# Mutating a nanobody against a Micromonospora nucleoside 2-deoxyribosyltransferase

The target is nucleoside 2-deoxyribosyltransferase from Micromonospora: MTTRLTITLCGSLTRAGRDLTRVHRALALAGHLVHAPTPPLPGEPTPTPEQYANLVLRHHAAIRRSDLVIAICPDGEPGDATRSEMAYAQLVGRHTRWAYDIDALLVDIAAGRLDQTEVPA

The starting nanobody, numbered sequentially along its chain, is: QVKLQESGGGLVQPGGSLRLSCASSVPVSDLIFMGWYRQAPGKQRELVAGIYPTGQAGYADSVKGRFTISRDDAKNTVFLQMNSLTTEDTAVYYCNALRLENGELKMYWGQGTQVTVSS

Co-folded model of the target and the binder:
Amino acid sequence: MTTRLTITLCGSLTRAGRDLTRVHRALALAGHLVHAPTPPLPGEPTPTPEQYANLVLRHHAAIRRSDLVIAICPDGEPGDATRSEMAYAQLVGRHTRWAYDIDALLVDIAAGRLDQTEVPA
Amino acid sequence: QVKLQESGGGLVQPGGSLRLSCASSVPVSDLIFMGWYRQAPGKQRELVAGIYPTGQAGYADSVKGRFTISRDDAKNTVFLQMNSLTTEDTAVYYCNALRLENGELKMYWGQGTQVTVSS
Repeated sequence: MTTRLTITLCGSLTRAGRDLTRVHRALALAGHLVHAPTPPLPGEPTPTPEQYANLVLRHHAAIRRSDLVIAICPDGEPGDATRSEMAYAQLVGRHTRWAYDIDALLVDIAAGRLDQTEVPA
Repeated sequence: QVKLQESGGGLVQPGGSLRLSCASSVPVSDLIFMGWYRQAPGKQRELVAGIYPTGQAGYADSVKGRFTISRDDAKNTVFLQMNSLTTEDTAVYYCNALRLENGELKMYWGQGTQVTVSS
């Protein structure tokens, strides 16, 4: 069993939601602690600005607790929220990884190769 | 549409100070997160300071203790006070804001202001 990491996932729920789920499950099965974006329920009203600020603060708090932050971006075109979250991860000194080839990431997870990157203290 | 305009850049000697301003065309209280990025020649743009509507702030380790981000809601302006500047702080500094639009966050950028720290 590899070293357990605390990992935050970033990515567009609308454009990368399936891949977010695939990676989340693979990381959980590998024994990692994972925070991922919270999908809206079907028919849910648009969050108010205050409610959305709470989601941003919650996600930033998860980033601050993480060993590694992974952006899931299979189409190569990250959205503004993902770009901001990854910039925040670097601001607070967390290791970041951009995943464009999701199958390659899944292979790395299964092989325990996530701790091969240098993780800042 | 959010328009951001930076000012306050310039040439300064090592150890000096500058104060950058970012004026917003909308109330800064409507913006979910505002920050200052910088881009040095040959480097990628990096976030160096950010501030929430609550006034809570975060800083990159490279600027912590020397830079202070603050906001003035009455002036619709965010500031970056930069003290104890070194040549490593030379960069174009960009103001950035996140606004919630139709359930999605959208980034807005200023055009940038040059900061040059040189003997």

All structures and binding outcomes here are computer predictions, not measurements.

## 1. L105H and M107S

Is the L105H/M107S mutant a stronger or weaker binder than the baseline, our best design so far? Much weaker, by prediction, so the starting nanobody remains the baseline.

In the binder's CDR3, L105 rests against target Y52 and A81, while M107 packs on target D80 and S84 and hydrogen-bonds to D80 through its backbone. The mutant cannot be placed reliably on the target. Two polar replacements may remove needed hydrophobic packing, though their effects cannot be separated.

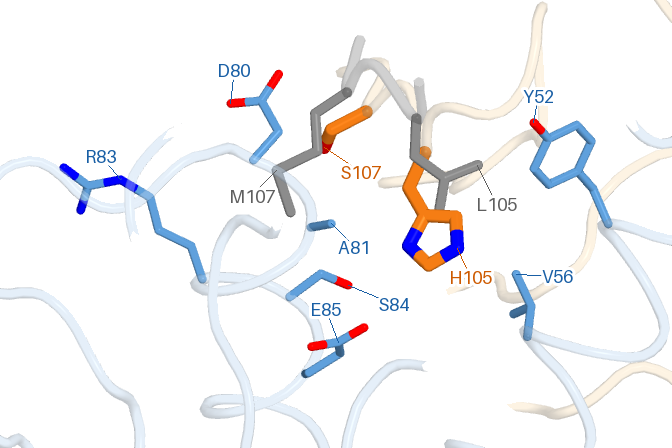
L105H and M107S near target Y52, D80, A81 and S84, with old side chains gray, new ones orange and target residues blue. The close-ups each come from a single predicted structure, whose polar contacts are dashed; the discussion ignores those that don't recur across predictions.

## 2. P53K

Does P53K improve complementarity with the target? No, predicted binding worsens sharply, and the mutation is dropped.

Binder P53, in CDR2, has no consistent contact with the target, yet the lysine mutant finds no convincing binding position. Lost contacts do not explain this. Proline restricts the backbone, so it may help shape this version of the loop.

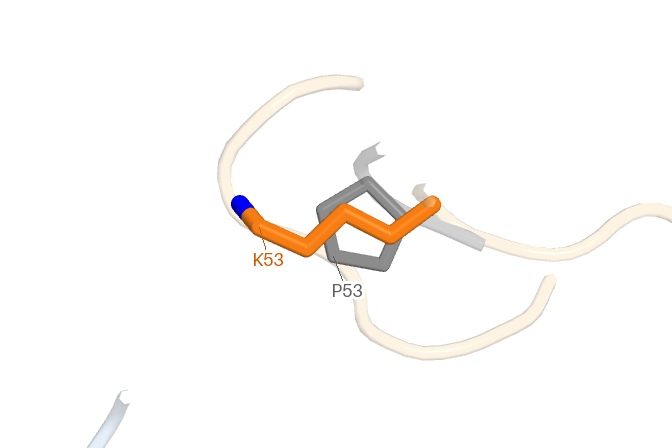
P53K, with no target residue close enough to be drawn.

## 3. I32L and L100M

Would you expect I32L with L100M to destabilise the complex? Yes, the complex is likely destabilised, and neither mutation is kept.

In CDR1, binder I32 touches target A53 and V56, whereas leucine touches A53 and Y52. In CDR3, methionine at 100 keeps leucine's contact with target Y52 and adds P49. Elsewhere, binder F33 reaches target Y88, and binder Y52 gains hydrogen bonds to target R64 and Y88. Losing V56 may matter, but these mostly added contacts do not account for the decline.

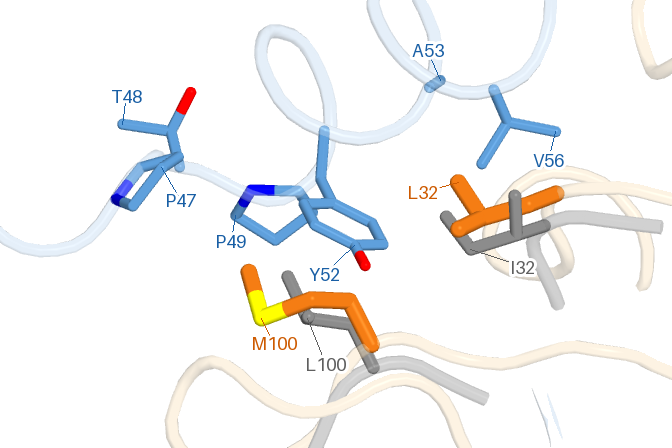
I32L and L100M near target P49, Y52, A53 and V56.

## 4. L105F

True or false: L105F strengthens binding to the target. False; predicted binding gets far weaker, so leucine stays.

Phenylalanine at this CDR3 position retains leucine's contacts with target Y52 and A81 and also reaches V56, so the contacts alone offer no explanation. Since the histidine-containing mutant also fares badly, one possibility is that a rigid ring fits here less well than leucine does.

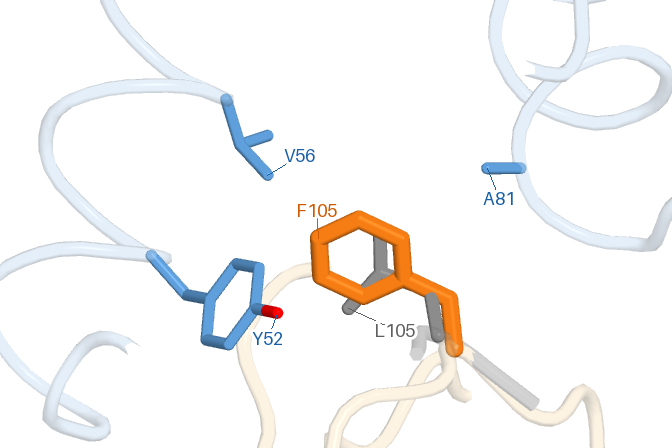
L105F beside target Y52, V56 and A81.

## 5. K106L

Is the K106L mutant a stronger or weaker binder than the baseline? It is predicted to be weaker and is set aside.

Binder residue 106, in CDR3, only grazes target D80, whether it is lysine or leucine. With contacts unchanged, the cause is uncertain. Lysine's positive charge may attract the aspartate from a distance, which leucine cannot do.

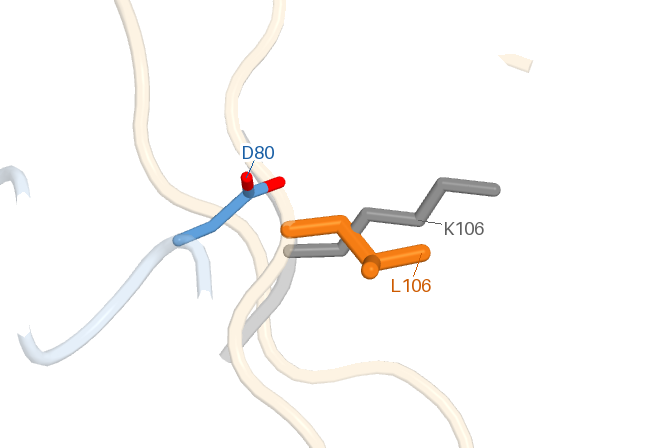
K106L beside target D80.

## 6. E104F and M107K

Do E104F and M107K improve complementarity at the interface? No, computed binding worsens, and the baseline stands.

Both lie in the binder's CDR3. Position 104 makes no lasting target contact before or after. Lysine at 107 loses methionine's packing on target D80 and S84, along with the backbone hydrogen bond, and the nanobody sits differently on the target. Although lysine could in principle pair with D80, it does not here. The lost methionine is a plausible cause, but E104F may contribute.

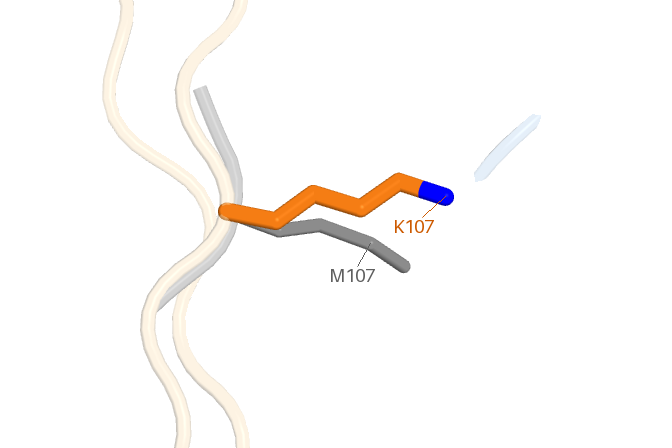
M107K with the old binder laid onto the new pose, and no target residue close enough to be drawn.

## 7. M107D

Would you expect M107D to destabilise the complex? Yes, it is likely to be severely destabilised, so methionine stays.

With this mutation alone, the packing on target D80 and S84 gives way to no dependable binding arrangement. Aspartate may be repelled by D80. However, mutants carrying neutral serine or positive lysine also decline, so the loss of methionine's long, nonpolar side chain is the likelier common cause.

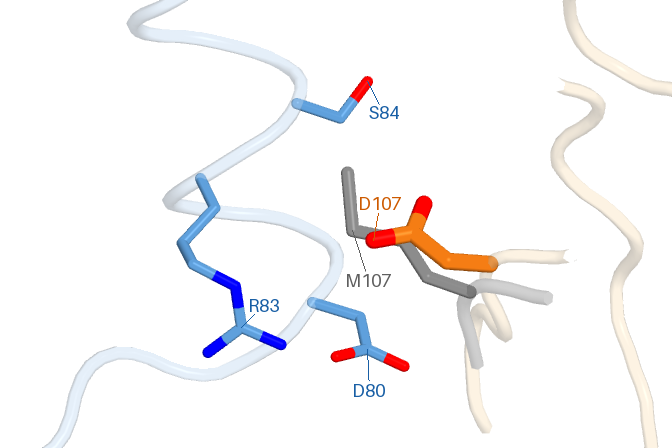
M107D near target D80, R83 and S84.

## 8. F33Y and Y52L

True or false: F33Y with Y52L strengthens binding. False; modelled binding becomes much weaker, and both are discarded.

In the baseline, binder F33 in CDR1 leans on target H60. Binder Y52 in CDR2 packs on target L57 and H60 and hydrogen-bonds to the histidine. The mutant has no trustworthy placement. Leucine's side chain cannot make that hydrogen bond, and the new hydroxyl at 33 may crowd the site; either could be responsible.

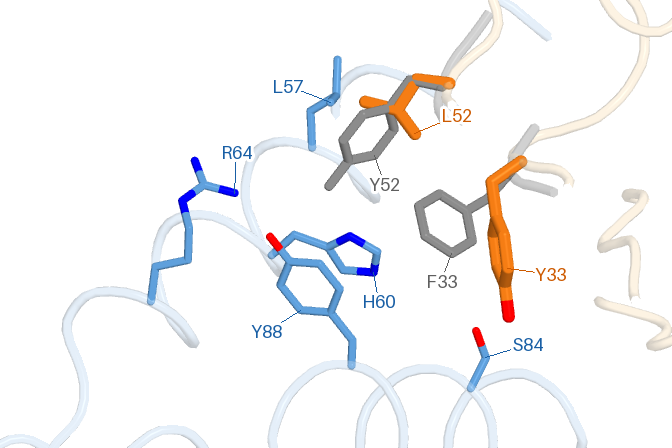
Y52L and F33Y laid onto the earlier design's pose, near target L57, H60, R64 and Y88.

## 9. Y52G and Y59F

Is the Y52G/Y59F mutant a stronger or weaker binder than the baseline? The prediction is far weaker, leaving the baseline unchanged.

Both mutations are in CDR2. Glycine at binder position 52 gives up the contacts with target L57 and H60, while residue 59 merely brushes target L91 with or without its hydroxyl. Binder Y37 also loses target A87, and binder L105 loses target Y52. Removing the side chain at 52 probably loosens the wider interface, though Y59F is not tested alone.

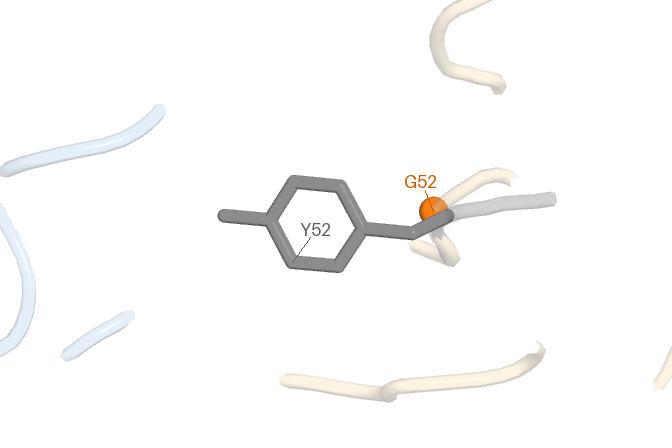
Y52G with the old binder laid onto the new pose, and no target residue near enough to be shown.

## 10. Q56D and M107S

Do Q56D and M107S improve the fit to the target? No, predicted binding drops steeply, and neither is carried forward.

Binder Q56, in CDR2, scarcely meets target L57, whereas M107 supplies the CDR3 contacts with target D80 and S84. No reliable complex emerges for the mutant. The result matches the other replacements of M107, so it says little about aspartate at 56.

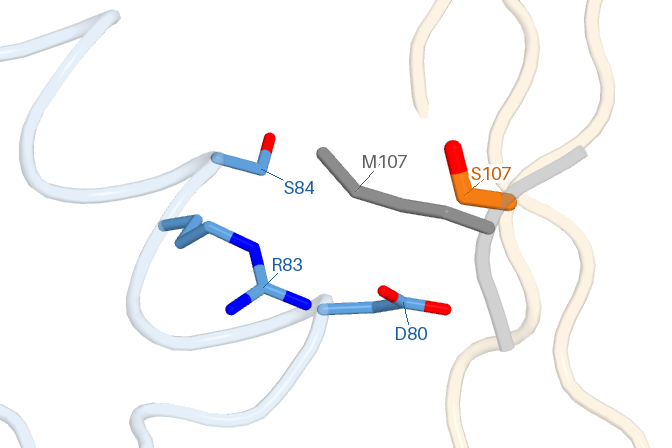
M107S near target D80, R83 and S84.

## 11. Y52E and L100Y

Would you expect Y52E with L100Y to destabilise the complex? No, the complex is likely stabilised, and this mutant becomes the baseline.

Glutamate at binder position 52 keeps the packing on target L57 and the hydrogen bond to H60, and adds a salt bridge with R64. This suggests that a polar partner for H60 matters more than an aromatic ring. In CDR3, L100 touches only target Y52, but the larger tyrosine also covers P47, T48 and P49 and hydrogen-bonds to the P47 backbone. Binder F33 gains target Y88 too. Both mutations look useful, and neither can be credited alone.

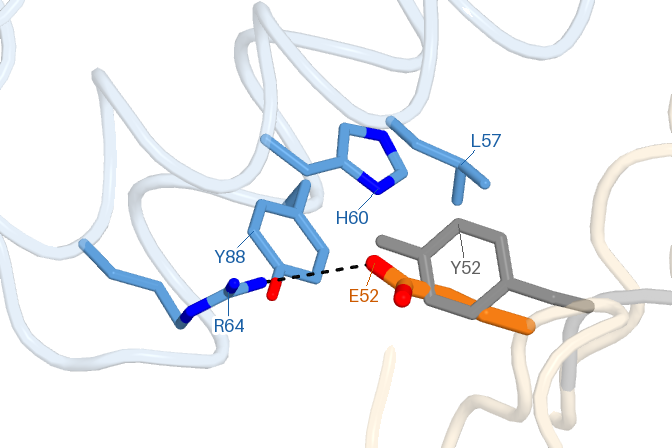
Y52E among target L57, H60, R64 and Y88.

## 12. P53K and T54N

True or false: P53K with T54N strengthens binding. True, predicted binding improves, and both join the baseline.

In CDR2, binder P53 and T54 each just skim target L57. Afterwards, K53 skims target A53 and N54 packs against L57. That closer contact may help, but it is not isolated. P53K alone is very damaging in the starting design, so its effect seems to depend on context, perhaps the neighbouring E52 or N54.

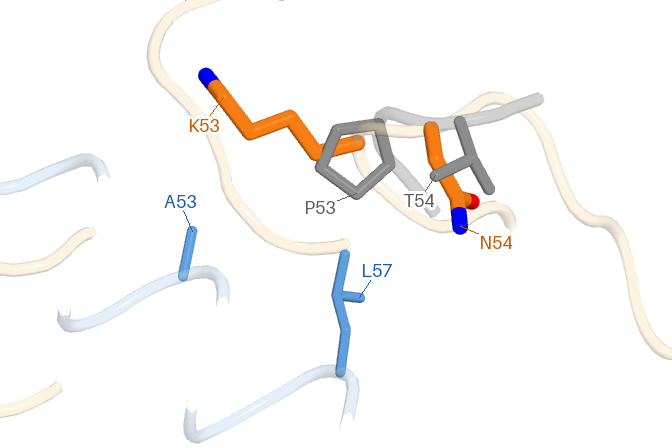
T54N and P53K near target A53 and L57.

## 13. F33P and G50S

Is the F33P/G50S mutant a stronger or weaker binder than the baseline? Weaker, as computed, so both mutations are dropped.

Binder F33 spans target H60 and Y88, but proline reaches only H60. In CDR2, G50 lies at the edge of target L91, and serine there packs on Y88 instead. A small serine may be a poor substitute for phenylalanine's broad contact with Y88, and proline could also distort CDR1.

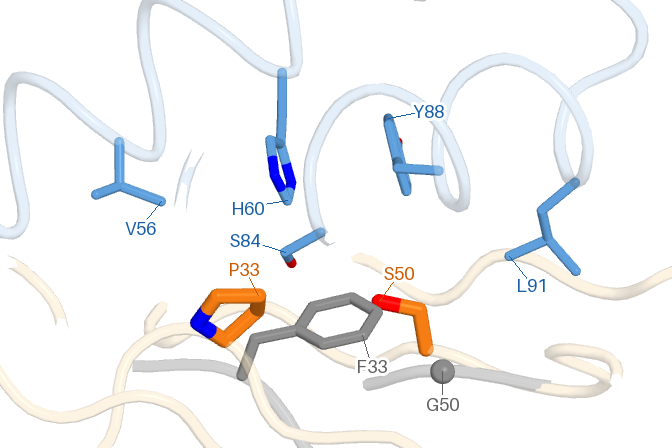
F33P and G50S near target H60, Y88 and L91.

## 14. G58D

Does G58D improve complementarity with the target? Yes, modelled binding improves, and the mutant becomes the baseline.

Binder G58, in CDR2, has no side chain and hardly reaches target L91. Aspartate hydrogen-bonds to target Y88 and packs on Y88, L91 and V92. Binder Q56 also gains target R64, while I32 loses a contact with target Y52. This single mutation probably helps by filling unused space and giving the Y88 hydroxyl a partner.

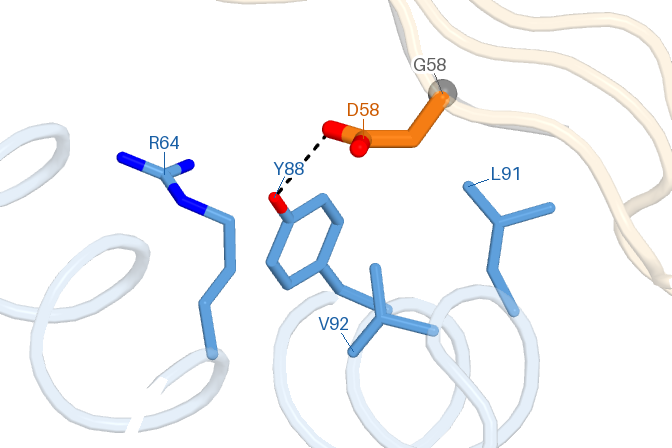
G58D among target R64, Y88, L91 and V92.

## 15. Y100F

Would you expect Y100F to destabilise the complex? No, its stability likely stays about the same, and the baseline keeps tyrosine.

Phenylalanine in CDR3 loses the hydrogen bond and packing with target P47 but still covers T48, P49 and Y52. Binder L105 also loses a contact with target V56. The ring's packing therefore appears to matter more than the hydroxyl's hydrogen bond.

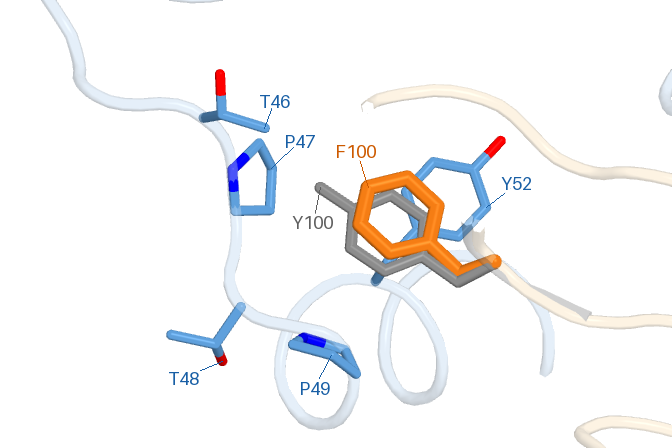
Y100F beside target P47, T48, P49 and Y52.

## 16. Q56R and Y59D

True or false: Q56R with Y59D strengthens binding. False; predicted binding is essentially unchanged, and neither is adopted.

In CDR2, arginine at 56 packs on target R64 as glutamine does, but brings two positive charges together. Position 59 remains barely in reach of target L91. Binder D58 loses its packing on target Y88, and L105 loses target V56. These changes may be minor, or the two mutations may offset each other.

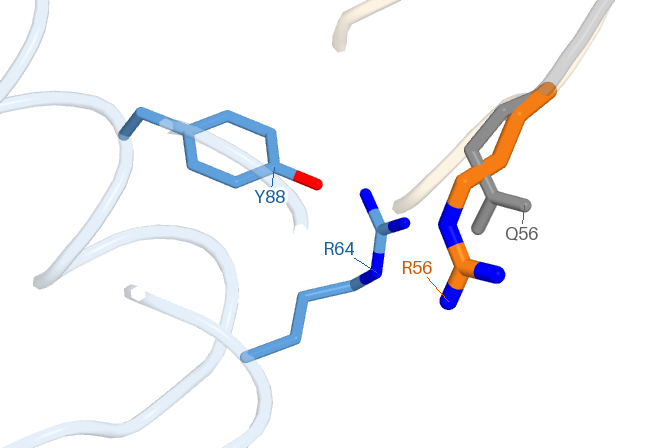
Q56R near target R64 and Y88.

## What does this target want from a binder?

The best design is mutant 14, which carries Y52E, P53K, T54N, G58D and L100Y. It has a confidently modelled interface and is predicted to bind far better than the starting nanobody.

Its sequence is: QVKLQESGGGLVQPGGSLRLSCASSVPVSDLIFMGWYRQAPGKQRELVAGIEKNGQADYADSVKGRFTISRDDAKNTVFLQMNSLTTEDTAVYYCNALRYENGELKMYWGQGTQVTVSS

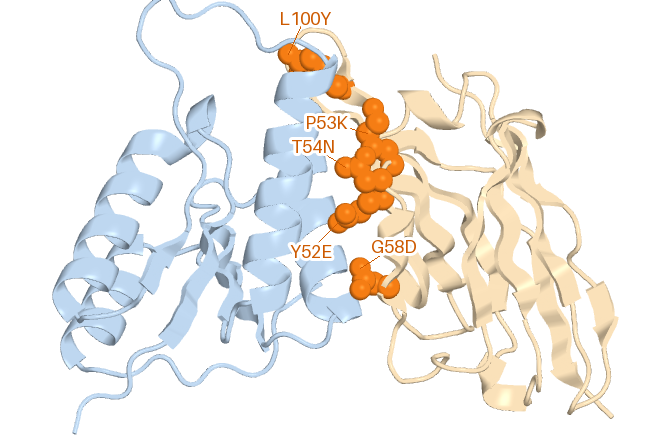
The whole final complex, with the target pale blue, the binder pale orange and side chains that differ from the start as orange spheres.

On this largely helical surface, the predictions favor broad hydrophobic packing with well-placed acidic groups. In CDR2, they favor glutamate at binder position 52, facing target H60 and R64, and aspartate at 58, facing Y88. N54 rests on target L57, though its benefit is seen only together with K53.

In CDR3, they favor methionine at 107 against target D80 and S84, leucine at 105 against target Y52, V56 and A81, and either tyrosine or phenylalanine at 100 over target P49 and Y52. The best design also keeps I32 on target A53 and V56, and F33 between target H60 and Y88. Binder L98 on target S84, and framework Y37 and L47 around target A87 and L91, complete the interface but are untested.

The predictions argue against polar or charged replacements at binder position 107, rings at 105, leucine in place of K106, and side chains at 52 that cannot hydrogen-bond to H60, although several of these lessons rest on paired mutations. They also show that extra contacts need not mean a better design, and that a mutation's value can depend on its neighbours.